# Designing a nanobody against a bacterial plasmid stabilization protein

The target was a bacterial plasmid stabilization protein.

Target sequence: MMCTPRRSDCWVIEVRYHEAAEAELYEALGFLELRAKGLGRRLLREVRRTAARIAECPLLAPEIRPGVRKRGVHTFPYALVYAIEDDGVLILAVAHGSRRPDYWGGRLAAP

Starting nanobody, numbered sequentially along the chain: QVQLVESGGGLVQAGGSLRLSCAASERTFNLNVMGWFRQAPGKEREFVAAIAWTDGRTDYADSVKGRFTISRDNNKNTISLQMNSLKPEDTAVYYCAAVQRVSRDDVGGPSEHWGQGTQVTVSS

Predicted starting complex, target first:
Amino acid sequence: MMCTPRRSDCWVIEVRYHEAAEAELYEALGFLELRAKGLGRRLLREVRRTAARIAECPLLAPEIRPGVRKRGVHTFPYALVYAIEDDGVLILAVAHGSRRPDYWGGRLAAP
Amino acid sequence: QVQLVESGGGLVQAGGSLRLSCAASERTFNLNVMGWFRQAPGKEREFVAAIAWTDGRTDYADSVKGRFTISRDNNKNTISLQMNSLKPEDTAVYYCAAVQRVSRDDVGGPSEHWGQGTQVTVSS
Repeated sequence: MMCTPRRSDCWVIEVRYHEAAEAELYEALGFLELRAKGLGRRLLREVRRTAARIAECPLLAPEIRPGVRKRGVHTFPYALVYAIEDDGVLILAVAHGSRRPDYWGGRLAAP
Repeated sequence: QVQLVESGGGLVQAGGSLRLSCAASERTFNLNVMGWFRQAPGKEREFVAAIAWTDGRTDYADSVKGRFTISRDNNKNTISLQMNSLKPEDTAVYYCAAVQRVSRDDVGGPSEHWGQGTQVTVSS
């Protein structure tokens, strides 16, 4: 299983967000920013870092369901749930740890 | 921008209950999360509770968990805070707050939308 980028300057796996996952991100940022000014920005940075690591090594995280994987966001109680597509990665959910484990299942049928 | 108006404050005996309401202006589609803060004399404003607009997910400060319940009212532009088992330590001005949609391409902070506050006084 290859996790190393083939070329550091020319090859990037595209990462895109399901509409519902993007909405979850916006709400997660809002929850944190209400708790303390600047925490939303920190979450956004950590989500972006996690998405970048997924793009570099999409197969590293174990499957939680056939074709679906999950990777934790550092520091915060969120995870990025994703599927690997022919030409990139689709983020299915920005999932808070308190949510049911597979609440996002309906998103596999419609991006 | 959005305008927030709190109501429902007052004087209550320890162990009693109050229900606060906050009405938001017409721009509810720009609001991702709404919540309550409080500020006691000589203390910094502190987070109390928040609710997500779309799925109703809630969050609470440890000091109020189990006693306070945030909810969205039947009117989409209104949230409420049910405060039970009130203690003198809950005495404060309570502020409603809202967070607008954050840009996905920039680290734009949430909008700083605050109400004018409503006084809650809990006597022992």

All structures and binding changes described here were computed rather than measured.

## CDR2 near target F31 and R35

The first variant changed R to Y at position 57, and the predicted effect was much weaker binding. In the starting design, this CDR2 arginine lay against target F31 and H96 and hydrogen-bonded to H96. With tyrosine, the nanobody could not be placed on the target with confidence. A rigid ring may have fitted poorly where a long, flexible side chain had reached.

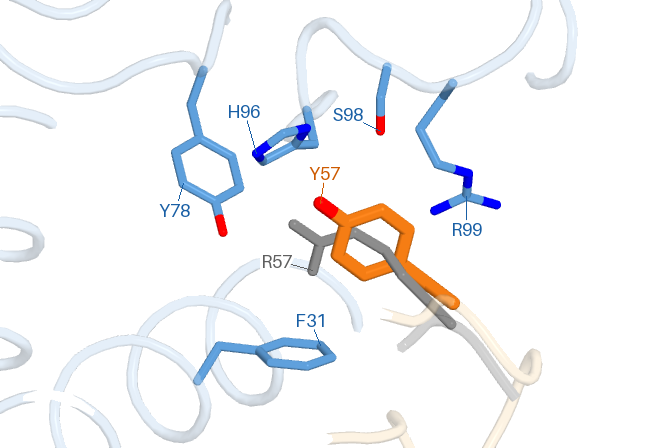
R to Y at position 57 near target F31, Y78 and H96, with the old side chain in gray, the new one in orange and target residues in blue. In every panel, a dashed line is a polar contact in that particular model; the text goes by what most predictions agree on, which may be fewer bonds.

With D to T at position 59, the target was predicted to be engaged far worse than by the starting design. Binder D59 had touched target F31 and formed a salt bridge with target R35. Threonine has no charge to offer an arginine, which plausibly explained why no reliable complex emerged.

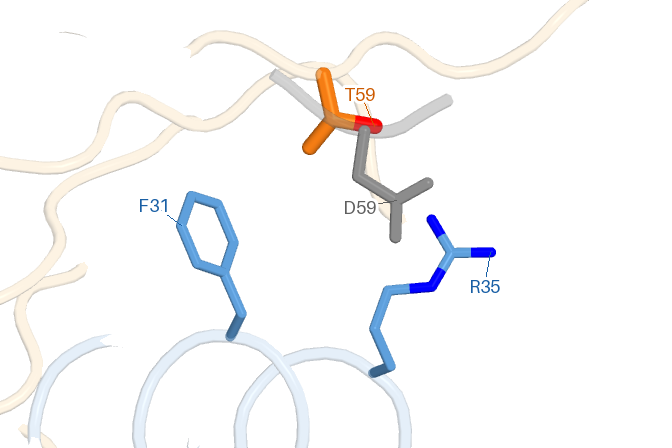
D to T at position 59, beside target F31 and R35.

## Positions across the three loops

Changing R to G at position 101 in CDR3 did essentially nothing to predicted binding. The arginine had rested on target Y26, whereas glycine made no lasting contact. Binder V102 now met Y26, and binder R104 reached target Y17, so the neighbors may have made up for the missing side chain. The starting design remained the best so far.

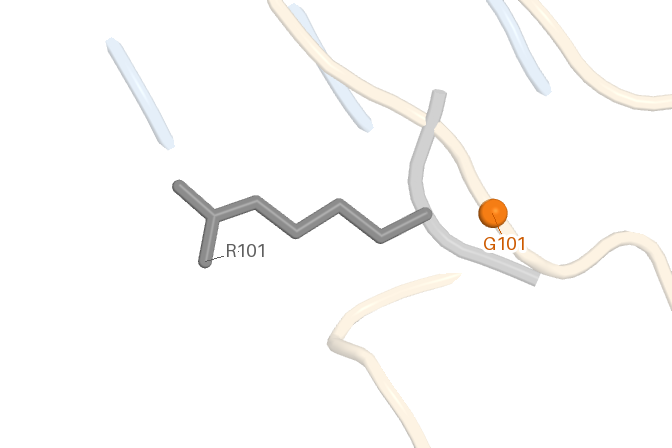
R to G at position 101, with the old binder laid onto the new pose and no target residue near enough to be drawn.

For the variant combining I to N at position 51 with V to I at position 107, predicted affinity fell sharply. Binder I51 in CDR2 had only grazed target F31, and binder V107 in CDR3 had only grazed target R41. The variant had no dependable pose, which such marginal contacts did not explain. Position 51 usually faces a nanobody's core, so a polar residue might have unsettled the loop, but neither mutation was tested alone.

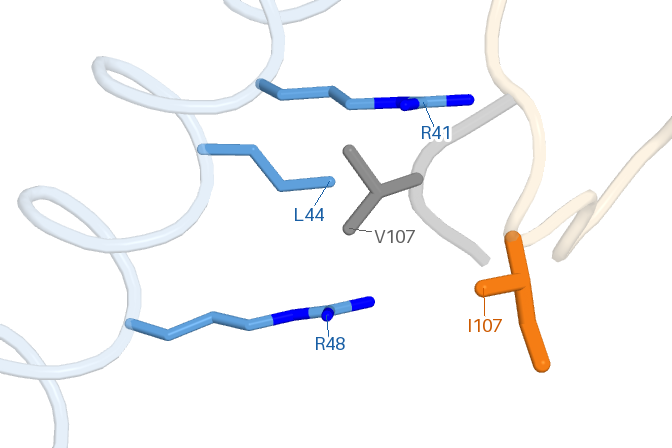
V to I at position 107 near target R41, L44 and R48, with the variant laid onto the earlier design's pose.

Carrying N to R at position 32 and D to K at position 55, the nanobody plausibly bound far worse, according to the prediction. Binder N32 in CDR1 had leaned on target E27. Binder D55 in CDR2 had sat uncomfortably near that same negative charge while forming a salt bridge with target R99. Positive residues might have suited E27, but lysine could also have been repelled by R99. No trustworthy pose was available to separate these effects.

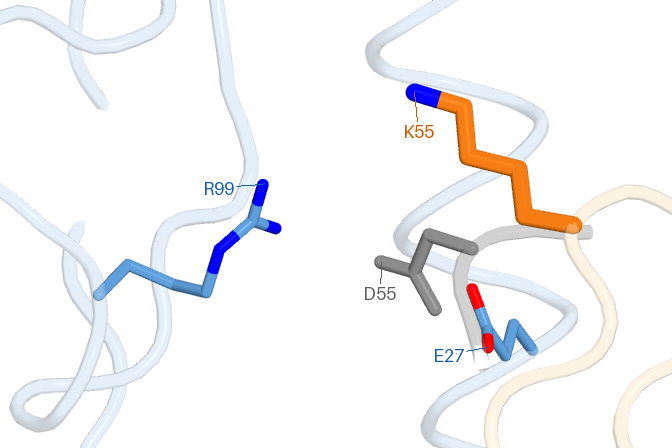
D to K at position 55, shown with target E27 and R99.

The expected effect of D to F at position 59 was a large loss of binding. Phenylalanine could in principle have stacked on target F31, but it could not replace the salt bridge to target R35, and the complex was no longer confidently modelled. Like threonine, it pointed to a need for the negative charge.

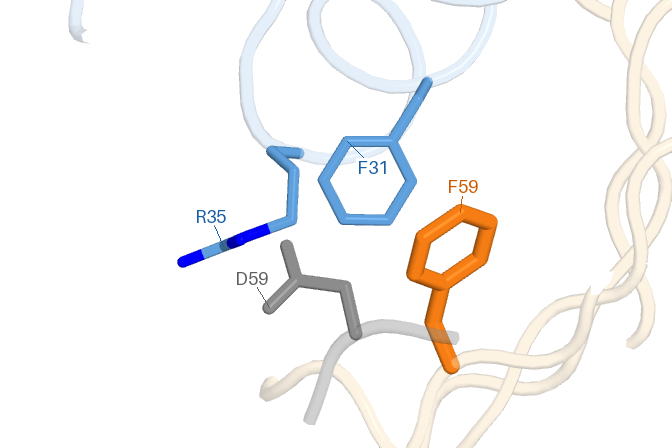
D to F at position 59, next to target F31 and R35.

With M to V at position 34 and D to Q at position 59, predicted engagement was far poorer than for the starting design, and no convincing pose was found. Binder M34 in CDR1 had hardly reached target L34. Glutamine can hydrogen-bond but is neutral, so the result again fitted a need for charge opposite target R35, although the mutation at position 34 may have contributed.

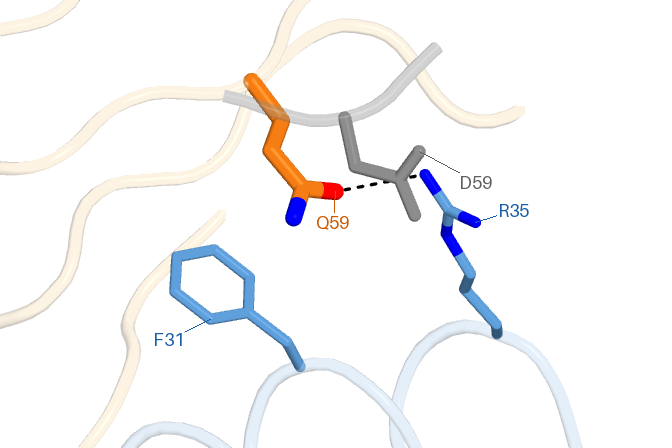
D to Q at position 59, with target F31 and R35.

## CDR3 around target Y26

Replacing R with M at position 101 left modelled binding essentially unchanged. Methionine kept the contact with target Y26 and extended to the greasy side chains of target L29 and L44. Elsewhere, binder R104 met target Y17 and the backbone of binder G108 hydrogen-bonded to target R41. However, binder R57 lost its hydrogen bond to target H96, and binder E112 came near the like charge of target E33. Since glycine had fared similarly, the side chain at position 101 seemed to matter little. The starting design was kept.

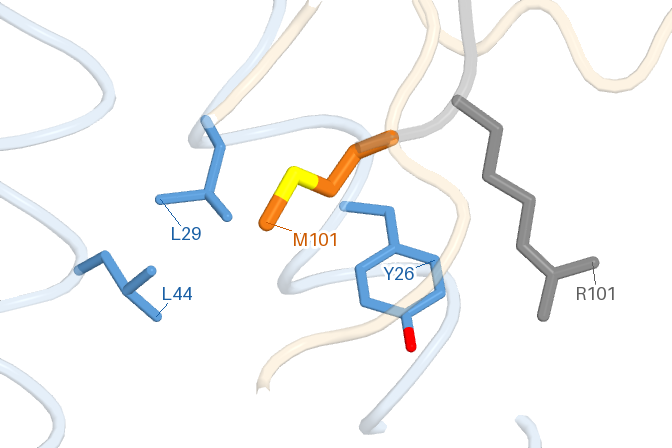
R to M at position 101, among target Y26, L29 and L44.

For the variant with D to S at position 55 and R to I at position 104, predicted affinity improved. Binder S55 gave up the salt bridge to target R99, but hydrogen-bonded to target E27 where aspartate had brought a like charge. Binder I104 gave up a salt bridge to target E22 and nestled against target L25 and Y26. It kept the backbone hydrogen bond to target R48 and added one to Y26.

Binder N32 also bonded to the backbone of target Y26, and binder P110 met target L29. Meanwhile binder V33 and T54 lost some contacts, and binder E112 approached target E33. Relief of repulsion and better hydrophobic packing were both reasonable explanations, but neither mutation could be credited alone. Both were carried forward in the new best design so far.

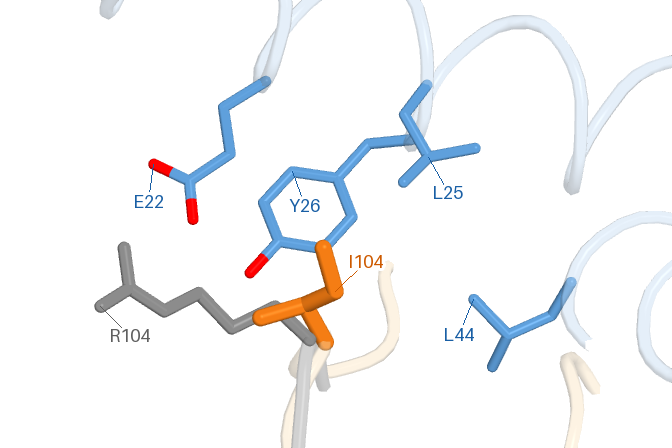
R to I at position 104, shown with target E22, L25, Y26 and L44.

## The helix face around target E27 and F31

With I in place of R at position 57, the nanobody was expected to bind worse than the best design so far. Both residues lay against target F31, so the contacts did not account for the drop. Taken with the tyrosine variant, the result suggested that arginine's reach or polar tip offered something beyond simple packing.

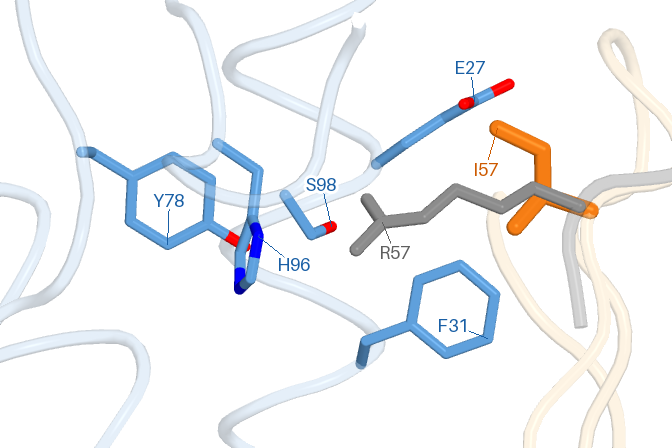
R to I at position 57, near target E27, F31 and H96.

The predicted effect of V to I at position 99 together with S to T at position 103, both in CDR3, was that binding was expected to weaken. Binder I99 touched target G30, E33 and L34 just as valine had, and position 103 still only brushed target Y26. The backbone of binder D105 gained a hydrogen bond to target R48, while binder P110 left target L29. The added bulk may have nudged the loop, but the contacts gave no clear cause.

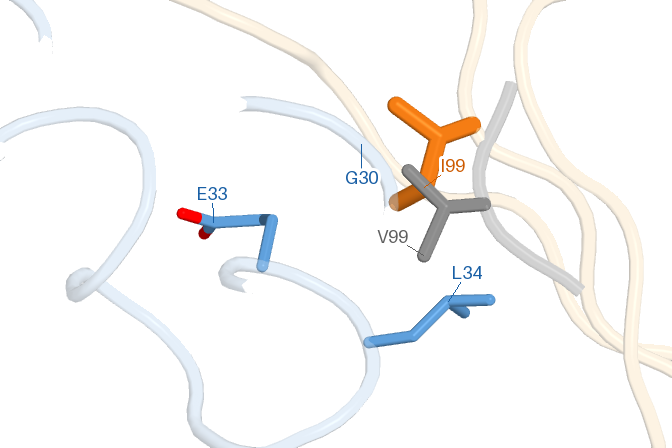
V to I at position 99, facing target G30, E33 and L34.

With A to T at position 52 in CDR2, the target was engaged far less well in the prediction than by the best design so far. Threonine met target E27 and F31, as alanine had, and binder P110 again lost target L29. A reasonable inference was that a branched side chain was too large for this spot against the helix.

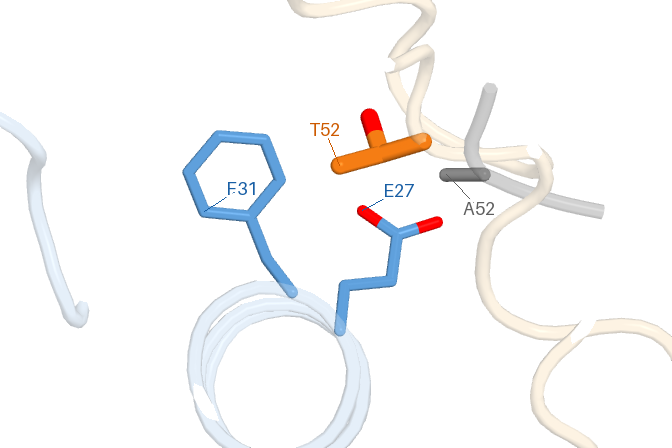
A to T at position 52, against target E27 and F31.

Combining V to I at position 33 with I to L at position 51 greatly reduced predicted binding and left no credible pose. Binder V33 in CDR1 had sat on target G30 and F31, while binder I51 lay at the fringe of F31. A glycine lets a partner approach a helix closely, so even an extra methylene at position 33 might have pushed the surfaces apart. Position 51 was equally suspect, since an earlier variant altering it had also lost its pose.

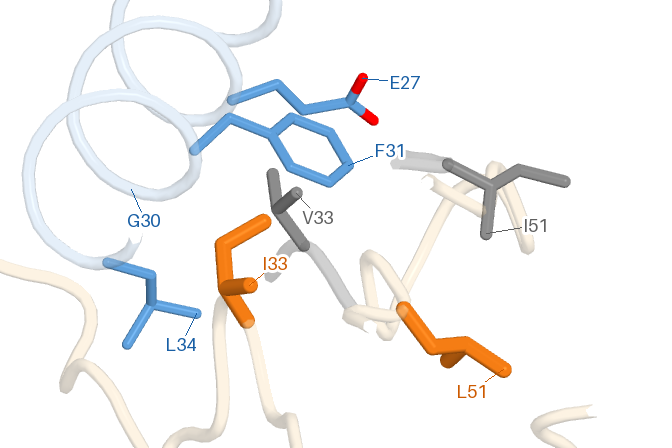
V to I at position 33 and I to L at position 51, with target E27, G30, F31 and L34.

For A to V at position 50 paired with R to K at position 57, computed affinity declined steeply. Both new side chains still touched target F31. Binder N32 gained packing with target Y26 and binder V33 with target L34, while binder P110 lost target L29. Valine may have crowded F31, or lysine may have been a poor substitute for arginine despite sharing its charge. The variant could not distinguish the two.

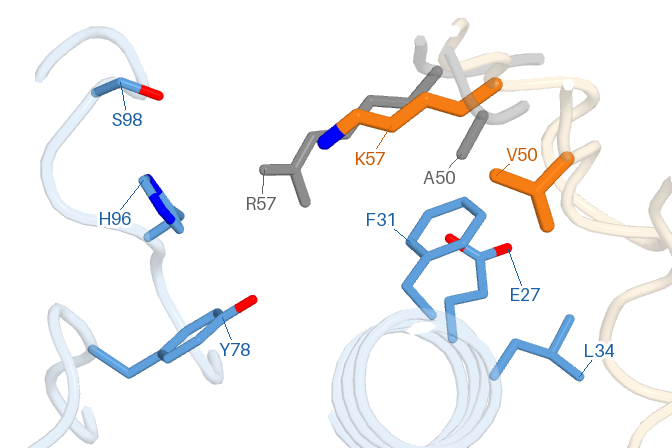
A to V at position 50 and R to K at position 57, near target F31, L34 and H96.

Given S to Y at position 55, the nanobody was predicted to bind worse than the best design so far. The tyrosine lay against target A23 and no longer made serine's hydrogen bond to target E27. Although binder N32 gained packing with target Y26, the trade suggested that a short polar side chain suited this site better. Serine stayed.

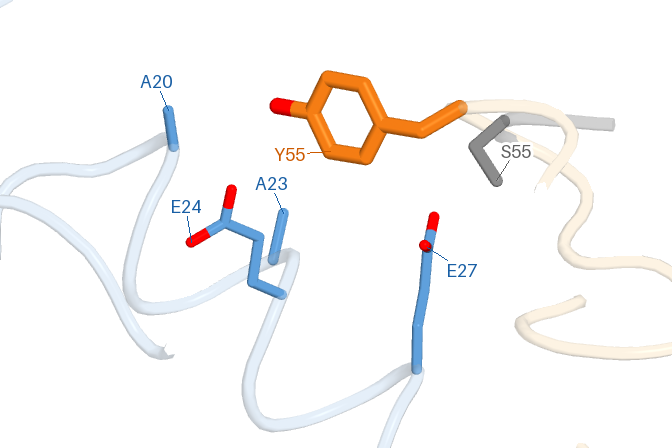
S to Y at position 55, beside target A20, A23, E24 and E27.

## The base of CDR3

Changing E to I at position 112 was predicted to give stronger binding. Binder E112 had sat near target E33, placing negative charges together. Isoleucine removed that pairing and lay against both E33 and target L34, probably turning repulsion into useful packing. Framework F47 of the binder also gained contact with L34, the backbone of binder Y60 hydrogen-bonded to target R35, and binder D105 formed a salt bridge with target R48. This mutation was kept.

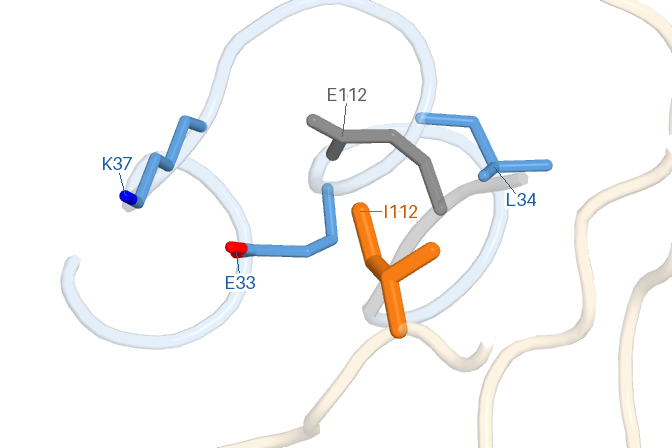
E to I at position 112, next to target E33, L34 and K37.

## What the target wants from a binder

The best design overall carried D to S at position 55, R to I at position 104 and E to I at position 112. It was predicted to bind far better than the starting nanobody, with a moderately confident interface.

Final sequence: QVQLVESGGGLVQAGGSLRLSCAASERTFNLNVMGWFRQAPGKEREFVAAIAWTSGRTDYADSVKGRFTISRDNNKNTISLQMNSLKPEDTAVYYCAAVQRVSIDDVGGPSIHWGQGTQVTVSS

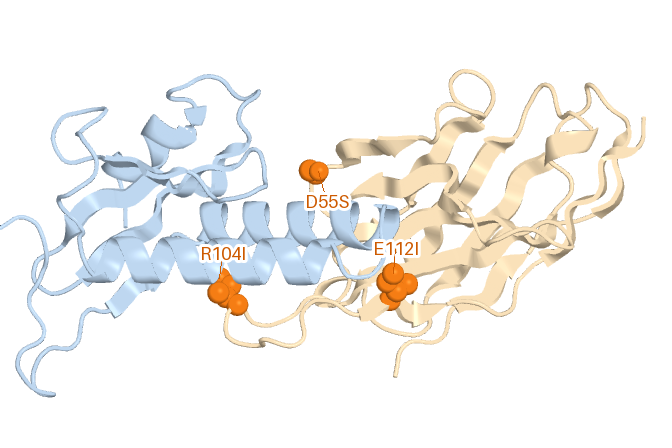
The whole final complex, with the target in pale blue, the binder in pale orange and the side chains that differ from the start as orange spheres.

The predictions favored a close fit along the target helix bearing Y26, E27, G30, F31 and L34. Compact binder residues V33, A50, A52 and V99 covered this face, with framework F37 and F47 on target L34. Variants that enlarged the compact residues all fared worse, though only position 52 was tested alone. Binder D59 opposite target R35 and binder R57 beside target F31 were preferred to every replacement tried, whereas position 101 tolerated both glycine and methionine.

The favored design also had a small, neutral hydrogen-bonding residue at position 55 for target E27, and hydrophobic side chains at position 104 for target L25 and Y26 and at position 112 for target L34. The predictions argued against acidic residues beside target E27 or E33, extra bulk against target F31, and loss of the negative charge facing target R35.